The target is a nonstructural protein, or possibly one domain of it. The binding site combines strand residues, an adjoining loop, and a second loop that runs into a short helical stretch. The binder is a 74-residue helical miniprotein.

Target sequence: MINEIYAIYDQATKAFVQFVPCMNERVANMTFEKLFKDKRLNVPMLYDYPNTFDVYCLGTFDDNTGIFENLPQHLLLLNFGSFAD

Starting binder: SMEEELYEEIHEAYKLYLKIEAIAEEREDEEALAELVRVFREYVKPVYYMSVDPVLEKVKEANRILEEMLKELQ

Here is the predicted structure of the unmutated complex.
Amino acid sequence: MINEIYAIYDQATKAFVQFVPCMNERVANMTFEKLFKDKRLNVPMLYDYPNTFDVYCLGTFDDNTGIFENLPQHLLLLNFGSFAD
Amino acid sequence: SMEEELYEEIHEAYKLYLKIEAIAEEREDEEALAELVRVFREYVKPVYYMSVDPVLEKVKEANRILEEMLKELQ
Repeated sequence: MINEIYAIYDQATKAFVQFVPCMNERVANMTFEKLFKDKRLNVPMLYDYPNTFDVYCLGTFDDNTGIFENLPQHLLLLNFGSFAD
Repeated sequence: SMEEELYEEIHEAYKLYLKIEAIAEEREDEEALAELVRVFREYVKPVYYMSVDPVLEKVKEANRILEEMLKELQ
């Protein structure tokens, strides 16, 4: 199965800090919203400064072959500020 | 605890980051923006891969630099 790889990006440090495989973009949106609202992401400043953090799709992972393929350009999925109330 | 102290120091760093970025962007001060990136990459980014003790001192140093930058911009 081809999974898409989504990573959390810290705009302040210019670093990708964690990543997760998701089946597709819809699942990724639901997963990150739930993890954020449940405060299950272990990223130090994410909950205090959510506007500073994005999620990008970096590429794919084939779980049958173990092969990663990076996108030629990373695709912005969301900014965590959109979930803050 | 040292972990709580580290959290507070990182929090201060991000607070200073936002203030400095806003002023530097408004003034089109590219030198200040570049220095902000350098300080965060050098002193704050290590929070993602270093143990608490050595990284606490790095973040404290970041905050000293960022406070001086903010004073110079104001």

All structures and all changes in binding described here come from computation, not from measurement.

At the start, the binder's first helix lies along target M45, D48 and Y49, with binder Y14 reaching across to hydrogen-bond to target D10. The second helix covers the target's A12 to A15 stretch, and its Y48 also hydrogen-bonds to D10. Each design is built on the best one so far, the working design, and compared with it. Edits always refer to the binder.

The first design, Y17->M, is predicted to weaken binding. Y17, on the first helix, rests against target A12, and with methionine the complex has no reliable modelled arrangement. A flexible chain may cover that small loop residue less well than a flat ring does. The starting sequence remains the working design.

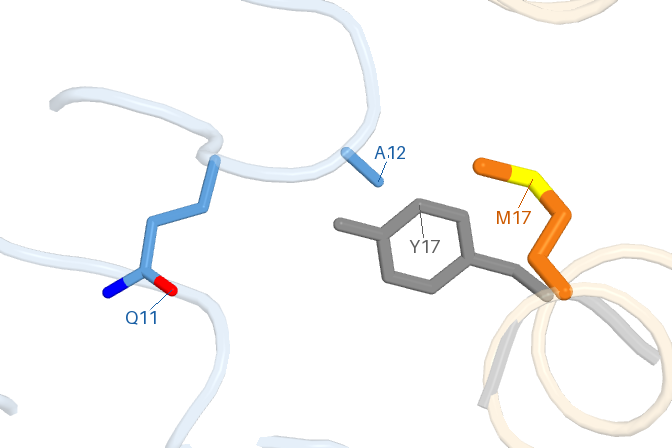
Y17->M laid onto the earlier pose near target Q11 and A12, with the old side chain gray, the new one orange and target residues blue. Only one of the repeated predictions is pictured each time, with dashes for its possible hydrogen bonds; some don't hold up in repeat predictions, and the text doesn't count them.

With I10->L, predicted affinity rises sharply. Both side chains sit on the first helix against target M45, a hydrophobic partner that suits either. Nearby, binder Y7 gains a packing contact with target D48, while binder H11 loses its contact with M45. Leucine branches farther from the backbone and favors helices more than isoleucine, so it plausibly seats this helix better. This becomes the working design.

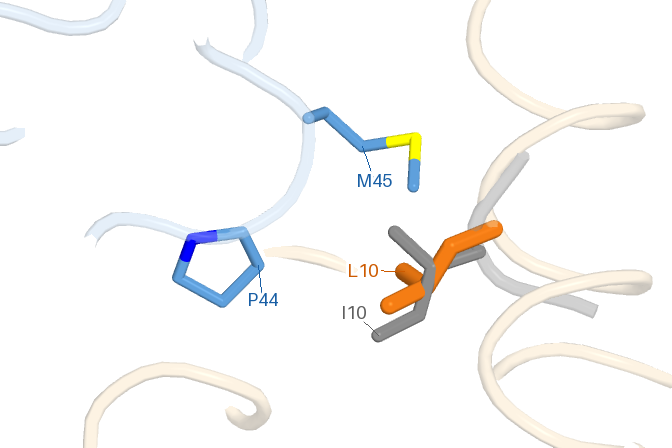
I10->L beside target P44 and M45.

P46->S is computed to be strongly unfavorable. This second-helix proline makes no steady contact with the target, so contacts do not explain why the serine variant cannot be placed reliably. Proline often bends a helix, and it may set the angle at which neighboring K45 and Y48 meet the target. P46 stays.

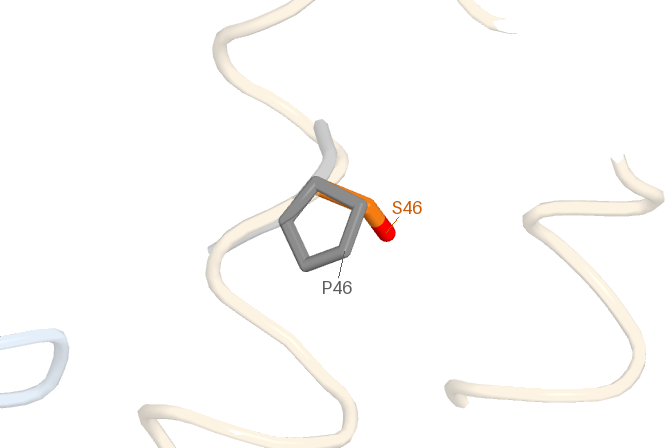
P46->S, with no target residue close enough to be drawn.

V37->L brings a large predicted loss. Valine, on the second helix, lies against target K14, whereas leucine leaves the binder without a well-defined position. The longer side chain may need more room than this spot offers, and the edit is dropped.

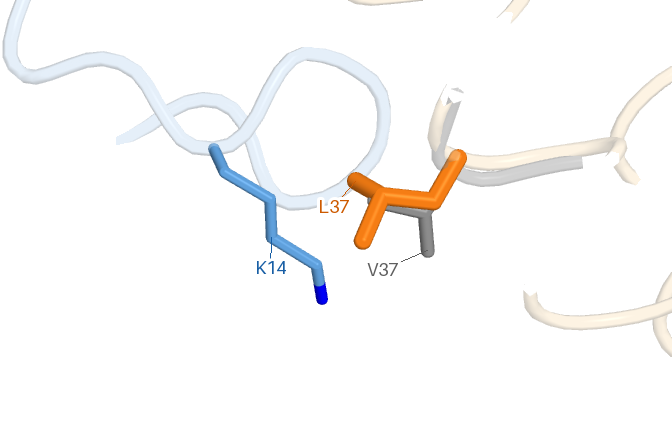
V37->L next to target K14.

L10->M + K45->L + Y48->F is expected to reduce affinity greatly. In the working design, L10 meets target M45, K45 lies over target T13 and A15, and Y48 hydrogen-bonds to D10 while also touching T13, V17 and P44. No dependable complex emerges for the variant. Phenylalanine lacks the hydroxyl for the D10 bond, but with three simultaneous edits the loss cannot be assigned to it. None is kept.

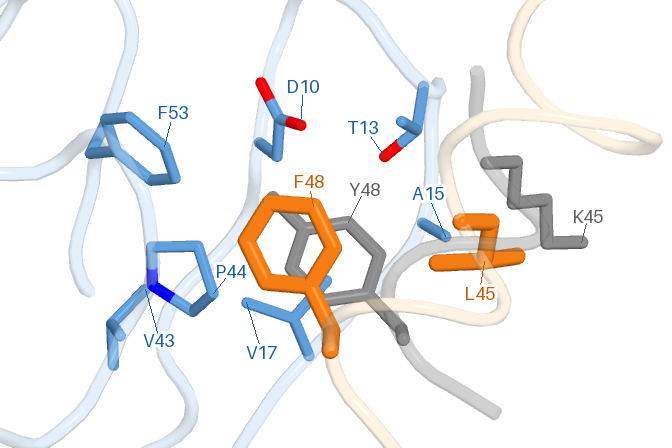
Y48->F and K45->L among target D10, T13, A15, V17, V43, P44 and F53.

For Y7->Q + L10->F + Y48->K, predicted affinity falls steeply. Y7 normally rests against target M45 and D48 and hydrogen-bonds to the latter. The edits remove that ring, put a bulkier group beside M45, and exchange the broad face of Y48 for a charged chain. Lysine could in principle pair with target D10, but the binder finds no settled placement. The edits cannot be judged separately, and all are set aside.

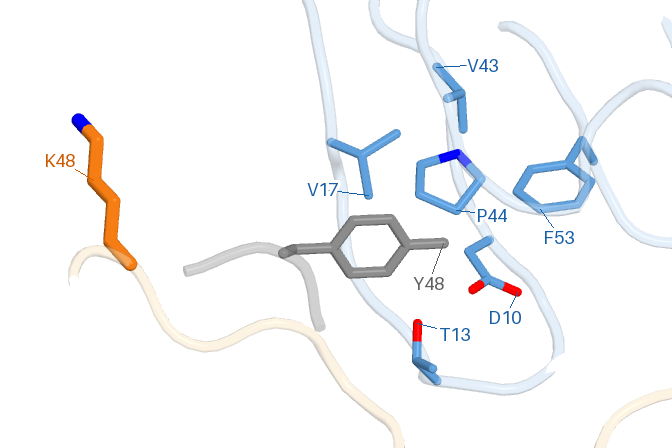
Y48->K laid onto the earlier pose, near target D10, T13, V17, V43, P44 and F53.

Y17->F is predicted to weaken binding substantially. The ring still touches target A12, but the binder shifts on the target. Only a hydroxyl is missing, and it has no steady hydrogen bond to the target in the working design, so the contacts give no direct explanation. Tyrosine is retained.

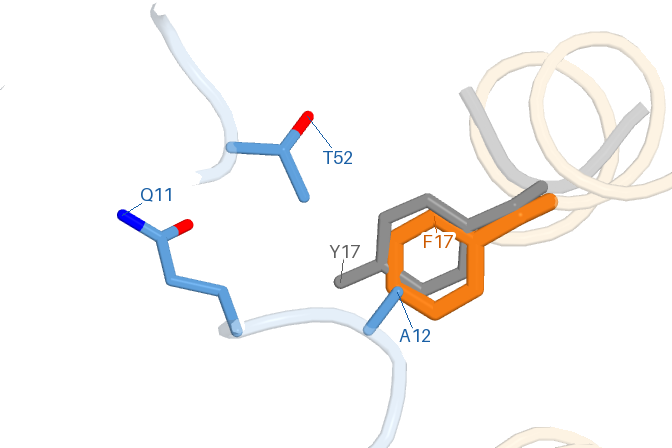
Y17->F near target Q11, A12 and T52.

A large predicted loss follows Y17->F + L18->I + K45->I. The original residues touch target A12, Y49, and T13 with A15, respectively, and the variant yields no trustworthy structure to compare. Y17->F alone is already computed to be costly on this background, so the result says little about either isoleucine. The working design is unchanged.

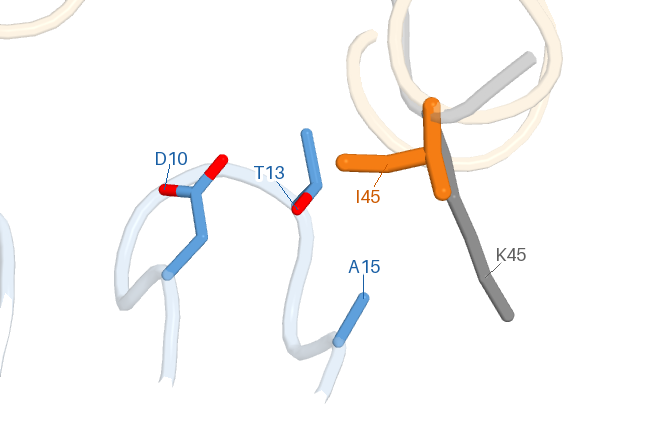
K45->I laid onto the earlier pose, near target D10, T13 and A15.

H11->P is computed to be highly unfavorable. H11 leans against target Y49 and hydrogen-bonds with it, including a bond that involves backbone. Proline offers no polar side chain and lacks the amide hydrogen needed in mid-helix, so it probably both removes the interaction and distorts the first helix. The modelled placement becomes uncertain, and histidine stays.

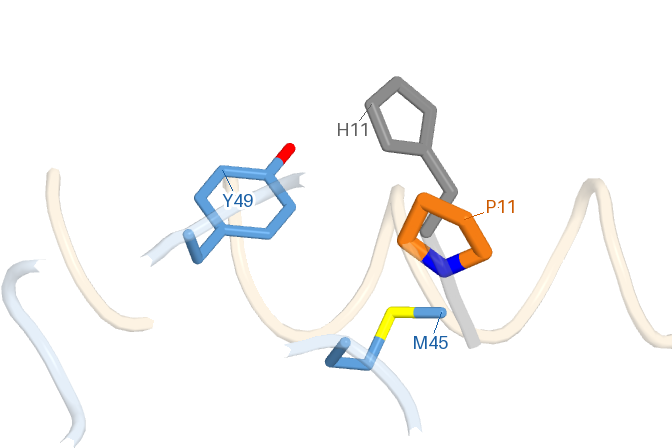
H11->P beside target M45 and Y49.

V37->T gives a predicted gain. Threonine keeps the contact with target K14 and is nearly the same shape as valine, with a hydroxyl replacing a methyl. No new hydrogen bond appears, but a small, partly polar group may be more comfortable beside a lysine. That would also fit the poor prediction for the larger, hydrophobic leucine. T37 joins L10 in the working design.

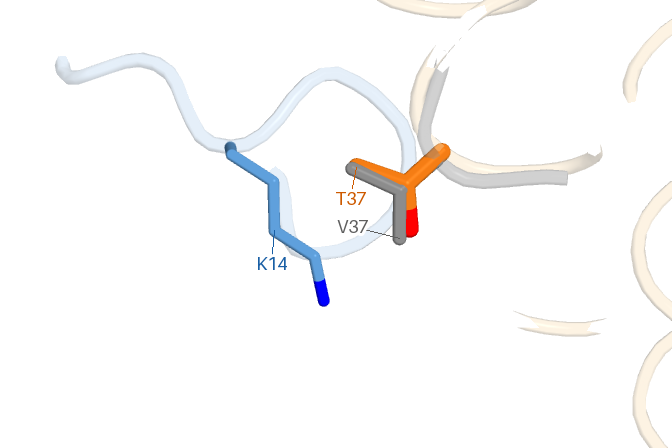
V37->T next to target K14.

F40->A is expected to cut affinity sharply. The phenylalanine, on the second helix, covers target A12 and T13, while alanine reaches only T13. Binder Y17 now hydrogen-bonds to target K14 and the backbone of Q11, and binder L18 picks up target T52. These new contacts apparently cannot make up for the lost bulk over the loop, so F40 remains.

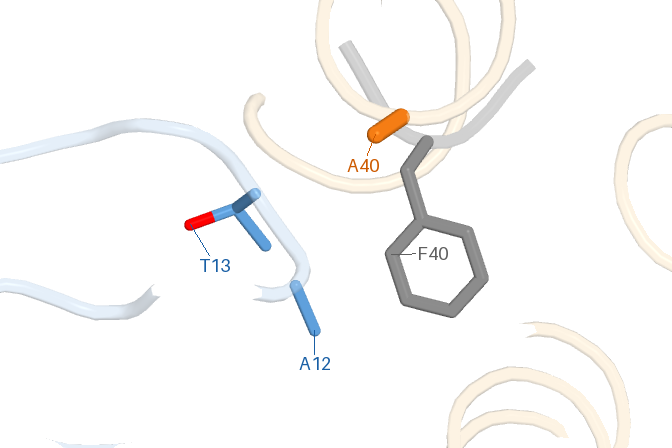
F40->A beside target A12 and T13.

Y17->F + E25->K + F40->M leaves predicted affinity about the same. F17 keeps the contact with target A12, M40 touches A12 but loses T13, and position 25 has no steady target contact before or after. Given the earlier result for Y17->F, its cost seems to depend on its surroundings, though the compensating change is not isolated. Methionine may supply bulk that alanine cannot. With no clear gain, the edits are not carried forward.

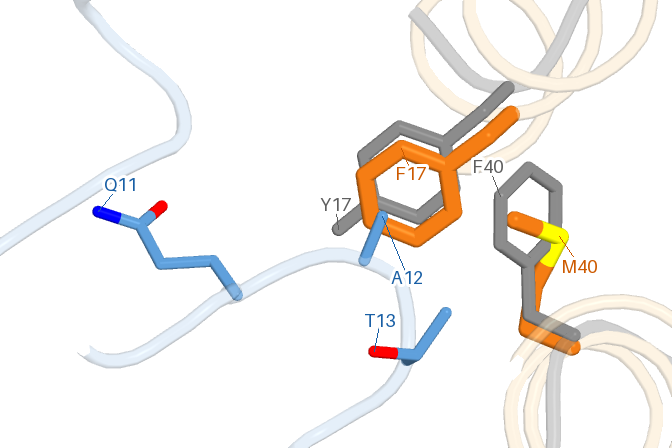
F40->M and Y17->F near target Q11, A12 and T13.

With K45->I alone, predicted affinity drops a long way. Lysine lays its long chain over target T13 and A15, and with isoleucine the binder cannot be positioned with any certainty. A short, branched hydrophobe may suit this partly polar surface less well than a flexible chain with a charged tip. Lysine is kept.

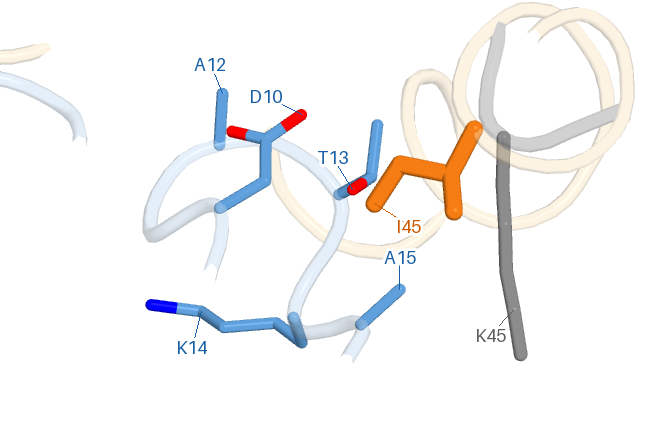
K45->I laid onto the earlier pose, near target D10, A12, T13, K14 and A15.

K15->R + R41->Q + K45->R is computed to be roughly neutral. Position 15 only grazes target Y49 with either residue, Q41 takes over the contact with target K14, and R45 still covers T13 and A15. All three replacements are fairly long and polar, which may be why the contacts survive. The working design stays as it is.

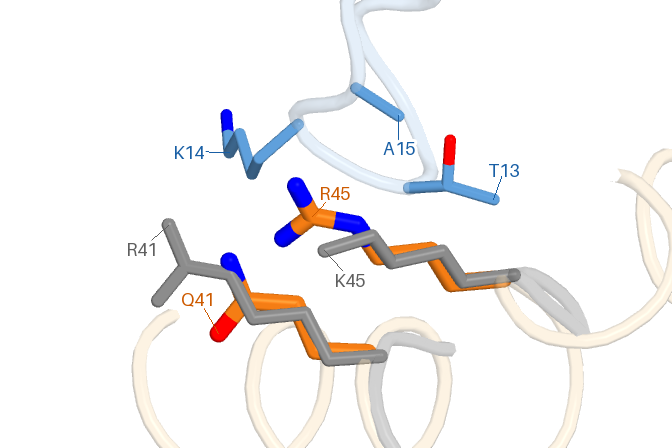
K45->R and R41->Q beside target T13, K14 and A15.

L18->I + E57->K + E72->K is predicted to strengthen binding. Isoleucine keeps leucine's hydrophobic contact with target Y49. Positions 57 and 72 lie on the third helix and have no steady target contact, but the two swaps make the acidic binder less negative, which could help near target D10 and D48. Fit at position 18 and overall charge cannot be separated here. All three edits enter the working design.

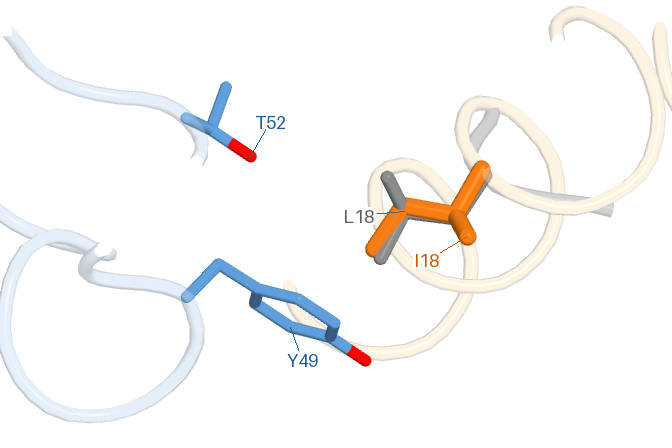
L18->I near target Y49 and T52.

On this background, Y17->F produces a large predicted loss. Tyrosine still sits against target A12 in the working design, while the phenylalanine variant has no reliable placement. Whatever accommodates it in the combination with K25 and M40 is apparently absent here. Y17 stays.

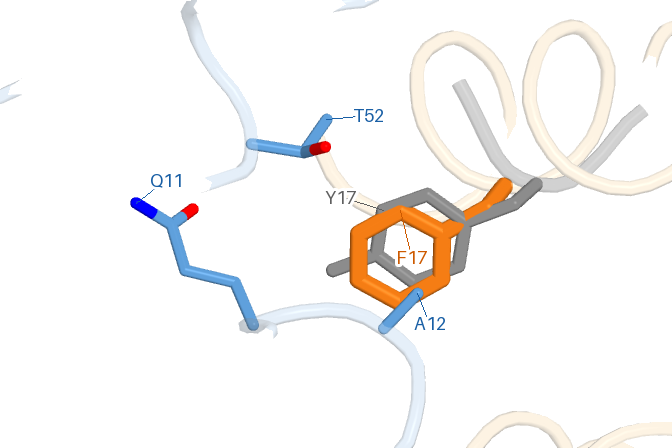
Y17->F near target Q11, A12 and T52.

K45->I, made on the same working design, is expected to reduce affinity markedly. This time isoleucine does reach target T13 and A15, but its neighbors rearrange. Binder R41 trades its packing against target K14 for hydrogen bonds to the backbone of T13 and K14, binder V47 gains target P44, and binder Y48 loses T13. Touching the same residues is evidently not enough, perhaps because the branched side chain changes how the second helix sits. The edit is not kept.

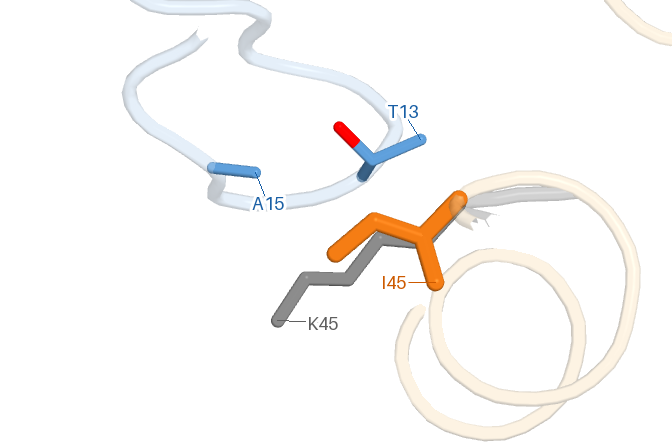
K45->I beside target T13 and A15.

The best design overall carries I10->L + L18->I + V37->T + E57->K + E72->K. It is predicted to bind much more strongly than the start, and its interface is modelled with confidence.

Final binder: SMEEELYEELHEAYKLYIKIEAIAEEREDEEALAELTRVFREYVKPVYYMSVDPVLKKVKEANRILEEMLKKLQ

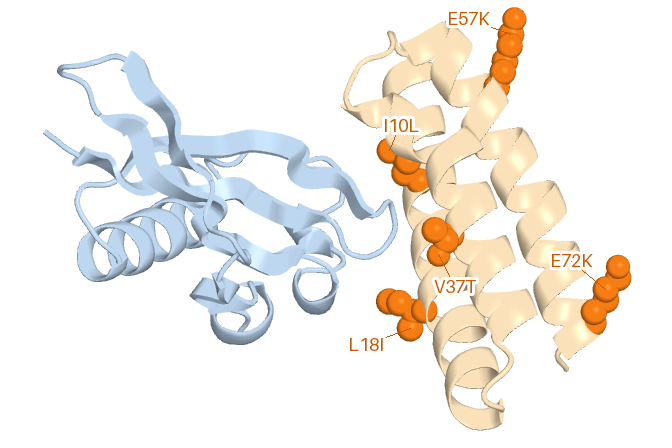
The whole final complex, with the target pale blue, the binder pale orange and the side chains that differ from the start shown as orange spheres.

The predictions favor a binder that holds both parts of this site. Along target M45, D48 and Y49, they favor leucine at binder position 10, flanked by the hydrogen-bonding Y7 and H11, with a branched hydrophobe at 18. Binder Y14 and Y48 both hydrogen-bond to target D10 and spread their rings over the surrounding surface, although neither Y14 nor Y48 is edited on its own. Over target A12 to A15, the preference is for tyrosine at 17, a bulky hydrophobe at 40, a small, partly polar threonine at 37, and a long basic side chain at 45. Less negative charge on the third helix may also help.

The predictions argue against proline at 11, serine in place of P46, leucine at 37, alanine at 40 and isoleucine at 45. They also disfavor methionine or phenylalanine as a lone edit at 17. At this site, the modelled gains come from modest changes that leave the main contacts in place.